# Mutating a minibinder against a DNA methyltransferase

The target is a DNA methyltransferase from Alphaproteobacteria, a member of the enzyme family that adds methyl groups to DNA bases.

Target sequence: MTWPFDPLSPLSYDVICADPPWRFRTWSETNQAKSASRHYDLMTTEDIMALPVGRLAQRDCILLLWTTGAMQPQAFDVMKAWGFTYKSQMIWRKTTPSGKVRMGTGYWARSMHEPVLIGCMGKPGKFSAFPSIFDGIAREHSRKPEEFFALVNKHTNGMRRADLFSRQTRLGFDSWGDESTKFDGAAA

The site consists mostly of loops. One stretch near the N-terminus contributes Thr2, Trp3, Asp6 and Leu8 through Ser12. A second contributes Ala57, Gln58 and Arg59, with the helical Arg55 and the strand residue Met121 completing the surface.

The binder is a helical protein of 88 residues.

Starting sequence: MSKKTIKKIMKKLLKLIRDYMKTAPSPEDMEFLAEMGYRLKGGSEKDLKEAIKKAKKRLKKAKDKKKKKVTKIMIKELKELIKILKKR

At the outset, the binder's Arg18, Met21 and Lys22, on helix 1, meet the target's N-terminal stretch. On helix 2, Met30 rests against target Arg55 and Tyr38 against target Arg59. Each step mutates the template, meaning the best design so far, and is compared with it. All structures and binding effects here are computed predictions rather than laboratory measurements.

## Step 1: M30I

Once M30I is made, the predicted interaction with the target is preserved much as in the template. Isoleucine takes over methionine's contact with target Arg55, whose long side chain offers a partly nonpolar surface. Elsewhere, binder Pro25 also reaches Arg55, while binder Arg18 and Arg39 come near the like charges of target Arg160 and Arg59, respectively. Either hydrophobic residue appears to serve at position 30, and the template keeps Met30.

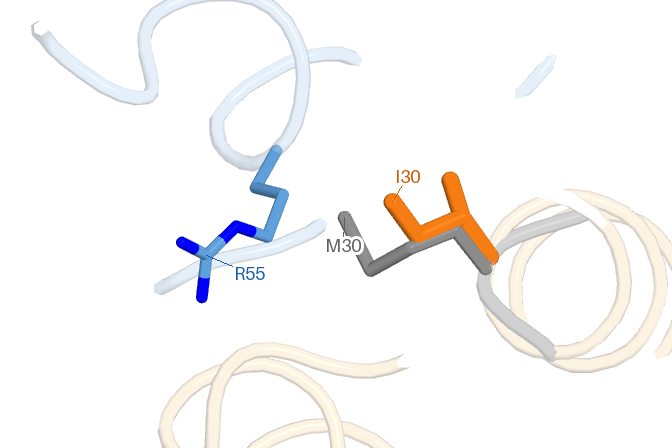
M30I beside target Arg55, with the old binder laid onto the new pose and, as in all close-ups, the old side chain gray, the new one orange and target residues blue. The close-ups each come from a single predicted structure, whose polar contacts are dashed; the text goes by what most predictions agree on, which may be fewer bonds.

## Step 2: K22T

The K22T variant shows far poorer predicted binding. In the template, Lys22 lies along target Trp3 and Pro10, forms a salt bridge with Asp6, and shares a backbone hydrogen bond with Trp3. The variant has no reliable placement on the target, so its contacts cannot be read. Threonine is short and neutral, and probably supplies neither the reach nor the charge. Lys22 stays.

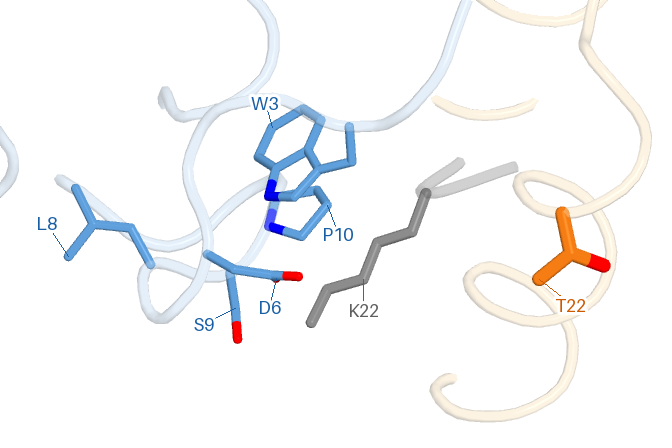
K22T laid onto the template's pose, with target Trp3, Asp6 and Pro10.

## Step 3: A24H

Predicted engagement of the target by the A24H variant wanes sharply. Ala24 sits in the binder loop after helix 1 and has no steady target contact, yet histidine here leaves the docking uncertain. Lost contacts cannot explain this. A larger side chain may crowd the target's N-terminus or disturb the binder's loop, and Ala24 is retained.

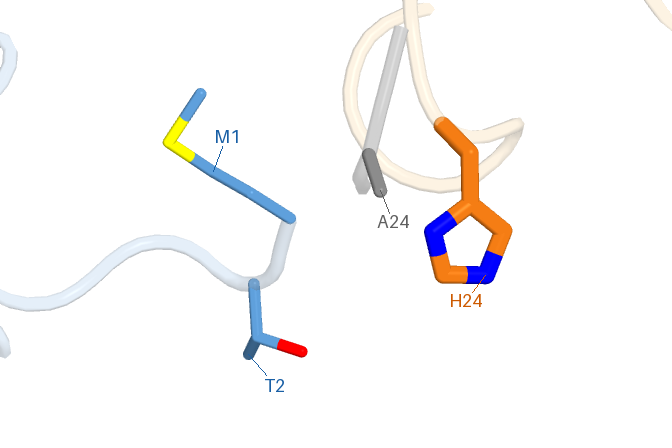
A24H laid onto the template's pose, near target Met1 and Thr2.

## Step 4: K22I

Introduce K22I and what you get is a steep decline in predicted binding, with no dependable bound arrangement. Isoleucine could in principle offer a nonpolar surface to target Trp3 and Pro10, but it is branched, shorter than lysine and unable to pair with Asp6. Hydrophobicity alone seems insufficient here, so the mutation is dropped.

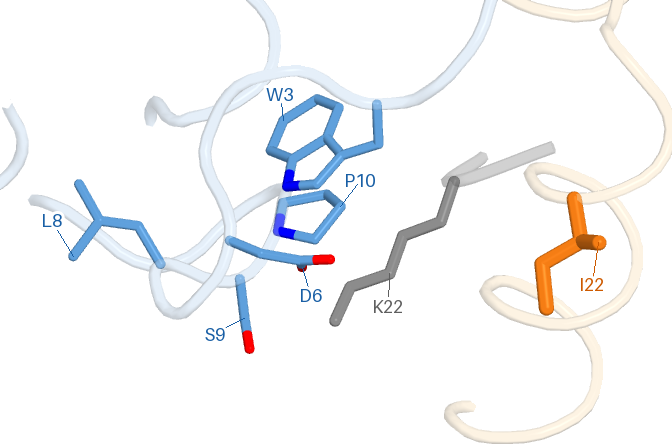
K22I laid onto the template's pose, with target Trp3, Asp6 and Pro10.

## Step 5: L33Q

Once L33Q is made, the binder is expected to grip the target far more loosely than the template does. Leu33, on helix 2, only grazes target Leu11, but the glutamine variant cannot be placed with confidence. So light a contact hardly accounts for the loss. Leucine may also support the binder's own hydrophobic packing, which a polar amide would do poorly. Leu33 remains.

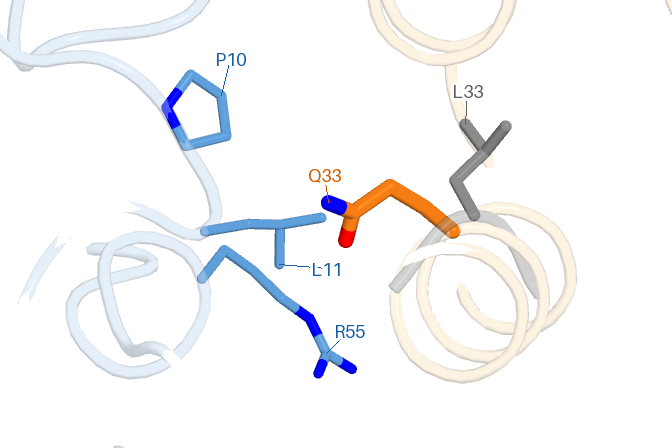
L33Q laid onto the template's pose, with target Pro10, Leu11 and Arg55.

## Step 6: K22R and M30Y

With K22R and M30Y made together, the predicted interaction is severely undermined. The mutations replace the lysine that meets target Trp3, Asp6 and Pro10 and the methionine that meets Arg55, and no convincing complex emerges. Both new side chains are bulkier, but this pair alone cannot tell us which is responsible. Neither is carried forward.

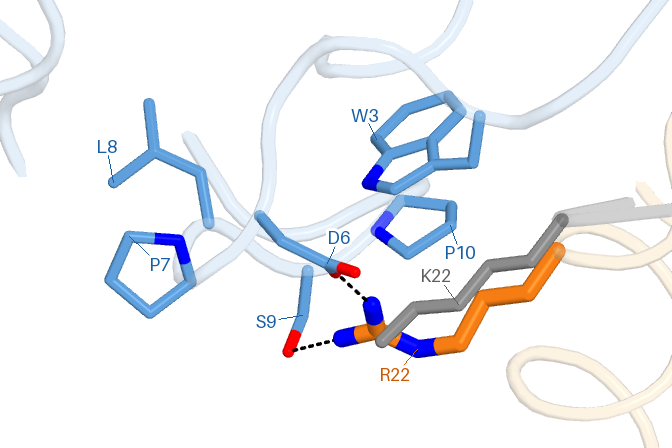
K22R with target Trp3, Asp6 and Pro10.

## Step 7: Y38R

The Y38R variant shows much poorer computed binding and no well-defined position on the target. Tyr38 rests against target Arg59 in the template. Arginine removes that aromatic ring and would bring a positive charge up to another, making repulsion a plausible cause. The template is unchanged.

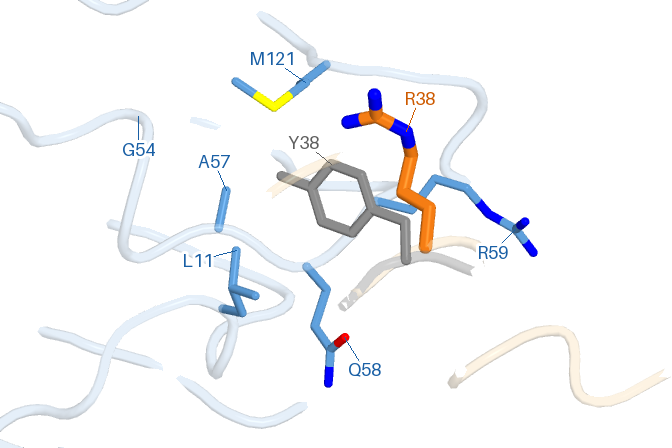
Y38R laid onto the template's pose, with target Leu11, Ala57, Gln58 and Arg59.

## Step 8: Y38H

Predicted engagement of the target by the Y38H variant intensifies. Where tyrosine contacts only Arg59, histidine nestles against target Leu11, Gln58 and Arg59 and hydrogen bonds to the backbone of Ala57. Binder Ala24 also gains contact with target Thr2, and binder Lys41 with Gln58, although binder Arg39 now lies near the like charge of Arg59.

Histidine keeps a flat ring but is smaller, usually neutral, and carries hydrogen-bonding nitrogens in the ring itself. That combination probably fits this loop better than either tyrosine or arginine. The variant becomes the template.

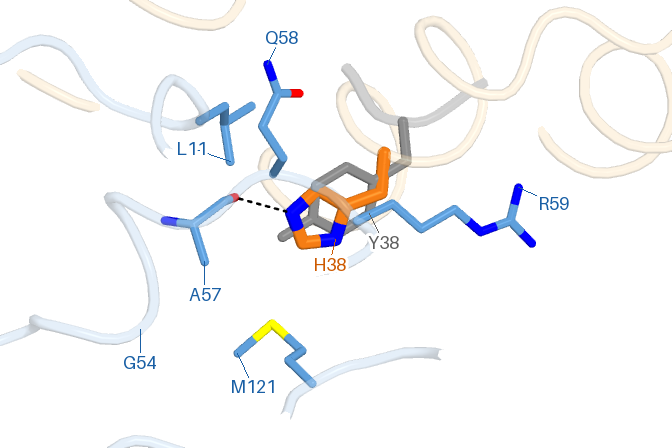
Y38H with target Leu11, Ala57, Gln58 and Arg59.

## Step 9: E77H

Introduce E77H and what you get is no real shift in predicted binding. Position 77 is on helix 4, and neither glutamate nor histidine makes a steady contact with the target. Removing this remote charge seems to matter little, and the template keeps Glu77.

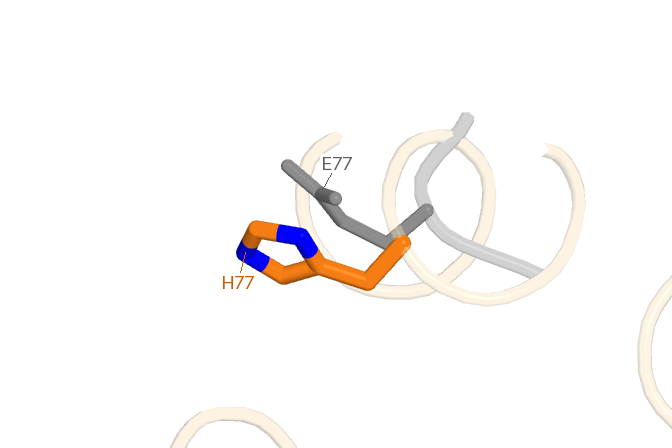
E77H, with no target residue close enough to be drawn.

## Step 10: A34V

Once A34V is made, the binder is predicted to grip the target about as tightly as the template does. Valine, like alanine, touches target Arg55 from helix 2. Around it, binder His38 loses its hydrogen bond to Ala57 and its contact with Gln58, while binder Lys41 gains contact with Arg59 and binder Arg39 no longer lies close to that charge. These gains and losses may cancel. Ala34 stays.

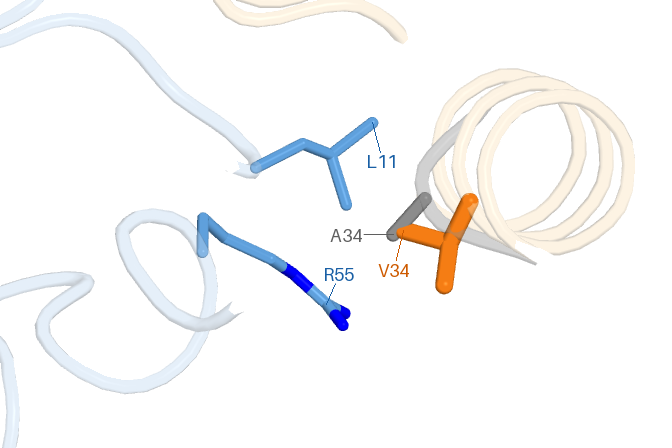
A34V with target Leu11 and Arg55.

## Step 11: K22R

When K22R is made alone, the predicted interaction is again badly undermined, and the binder's placement is uncertain. Arginine preserves the positive charge that pairs with target Asp6, so charge is not enough. With threonine and isoleucine also faring poorly, the likely requirement is lysine's particular shape: a slender chain along Trp3 and Pro10, ending in a compact charged group. This mutation could also account for step 6, leaving the effect of M30Y unknown. Lys22 is kept.

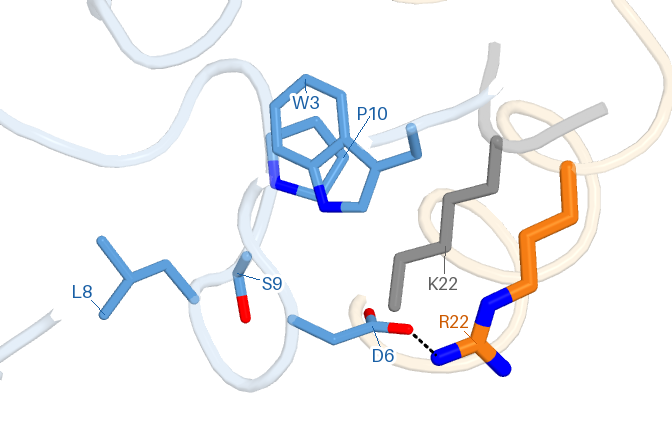
K22R with target Trp3, Asp6 and Pro10.

## Step 12: A24E

The A24E variant shows far poorer predicted binding and yields no trustworthy complex. In the current template, Ala24 touches target Thr2. Glutamate and histidine differ in charge and shape but are both larger and more polar than alanine, which suggests that this loop position needs a small side chain. The mutation is set aside.

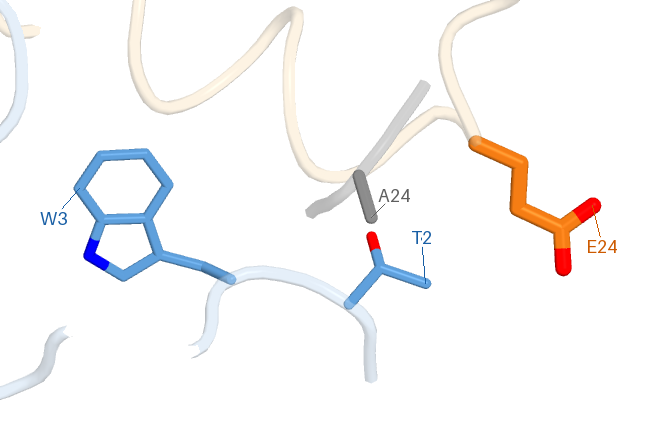
A24E laid onto the template's pose, near target Thr2 and Trp3.

## Step 13: L33K

Computed engagement of the target by the L33K variant falls away steeply, leaving its docking unresolved. Lysine puts a charge where leucine just brushes target Leu11. As with glutamine, a polar group seems poorly tolerated here, perhaps because it disrupts a nonpolar region beside the interface. Leu33 is retained.

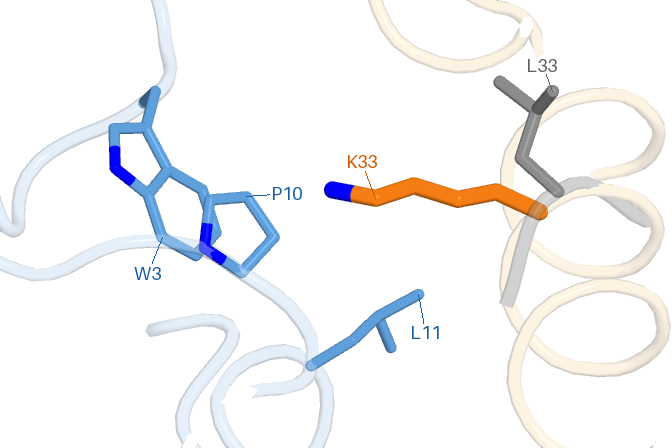
L33K laid onto the template's pose, with target Trp3, Pro10 and Leu11.

## Step 14: M21Y and K41R

Introduce M21Y with K41R and what you get is a large decline in predicted binding. In the template, Met21 fits against target Pro10, Leu11 and Arg55, and Lys41 touches Gln58. The double variant has no credible bound position. A rigid tyrosine may not fit where flexible methionine does, or arginine may sit badly near target Arg59. The two effects cannot be separated, and both mutations are discarded.

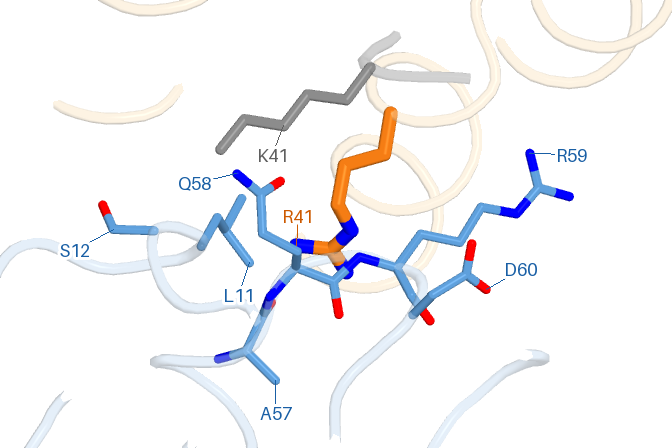
K41R laid onto the template's pose, with target Leu11, Gln58, Arg59 and Asp60.

## Step 15: I17F

Once I17F is made, the binder is expected to hold the target much more loosely than the template does. Ile17, on helix 1, makes only glancing contact with target Leu11, and the phenylalanine variant cannot be docked reliably. Both residues are hydrophobic, so size or shape is the likelier problem, whether at the interface or within the binder. Ile17 stays.

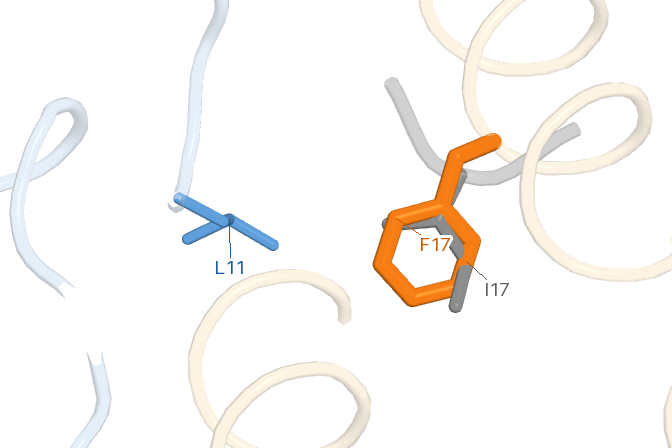
I17F laid onto the template's pose, beside target Leu11.

## Step 16: R39Q and D47E

Once R39Q and D47E are made, the predicted interaction is strengthened. Beforehand, binder Arg39 lies close to the like charge of target Arg59, while Asp47, on helix 3, forms a salt bridge with it. Afterward, neither Gln39 nor Glu47 holds a steady target contact, and binder Arg18 loses its hydrogen bond to Ser12.

No new contact explains the gain. Relief of repulsion near Arg59 is a reasonable inference, but neither mutation is tested alone. Both enter the template.

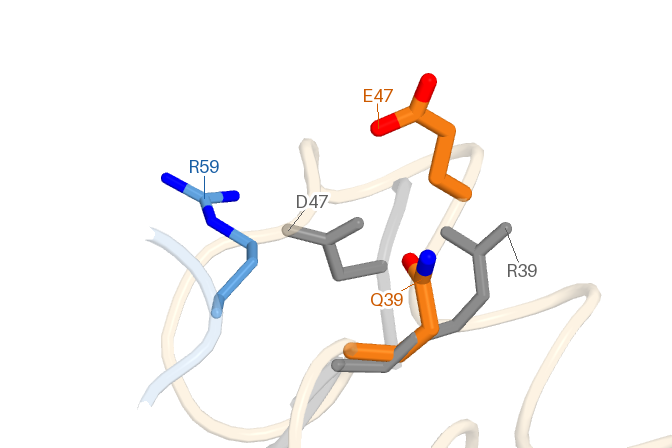
R39Q and D47E with target Arg59.

## Step 17: K41Q and M74V

The variant carrying K41Q and M74V shows essentially unchanged predicted binding. Lys41, on helix 2, now only skims target Gln58. Glutamine lies against that residue and hydrogen bonds to it, as well as to the backbones of Leu11 and Arg59. Position 74, on helix 4, has no steady target contact as methionine or valine. Despite the added hydrogen bonds, the pair brings no net gain and is not adopted.

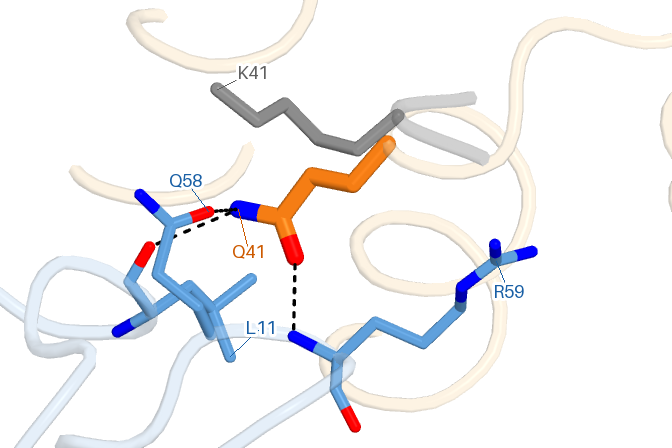
K41Q with target Leu11, Gln58 and Arg59.

## Step 18: K41Q

Predicted engagement of the target intensifies with K41Q alone. Gln41 again replaces lysine's faint contact with a close fit against target Gln58 and hydrogen bonds to Gln58 and the backbones of Leu11 and Arg59. Its neutral amide can both donate and accept hydrogen bonds, which probably suits this meeting of loops, and a positive charge near Arg59 is removed.

The comparison with step 17 suggests that M74V offsets the benefit, although the target contacts do not show how. K41Q is carried forward.

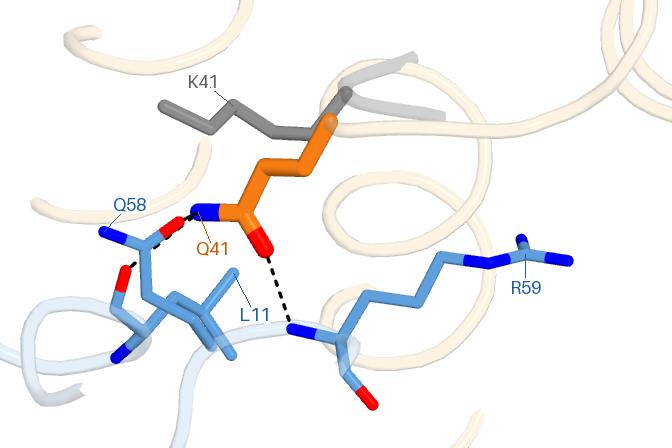
K41Q with target Leu11, Gln58 and Arg59.

## The final design

The best design overall carries Y38H, R39Q, K41Q and D47E, and is predicted to bind far better than the starting one.

Final sequence: MSKKTIKKIMKKLLKLIRDYMKTAPSPEDMEFLAEMGHQLQGGSEKELKEAIKKAKKRLKKAKDKKKKKVTKIMIKELKELIKILKKR

Its interface is modelled with confidence. In this complex, binder Gln39 hydrogen bonds to target Arg59 and Glu47 forms a salt bridge with it, contacts that are not steady in step 16.

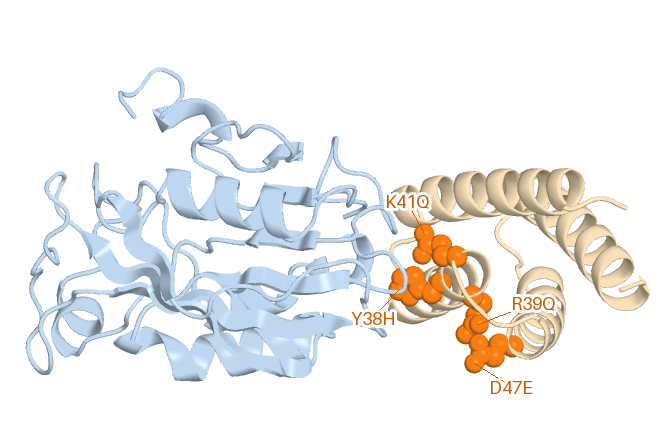
The whole final complex, with the target pale blue, the binder pale orange and the side chains that differ from the start as orange spheres.

## What this target wants from a binder

Along the target's N-terminal stretch, the predictions favor keeping the binder's helix 1 contacts. Arg18 hydrogen bonds to the backbones of Pro10 and Leu11, and Met21 lies against those residues and Arg55, though neither is varied on its own. Position 22 favors lysine for Trp3, Pro10 and Asp6, and even arginine is a poor substitute. Against target Arg55, modest nonpolar side chains serve: methionine or isoleucine at binder position 30, and alanine or valine at 34.

Around target Ala57, Gln58 and Arg59, the predictions favor neutral hydrogen-bonding side chains, namely binder His38 and Gln41, along with the pairing of Gln39 and acidic Glu47. They argue against positive charge near Arg59, large polar residues at binder position 24, polar replacements for Leu33 and a bulky ring in place of Ile17. Those last positions hardly touch the target, so a light contact is no assurance that a residue is free to change.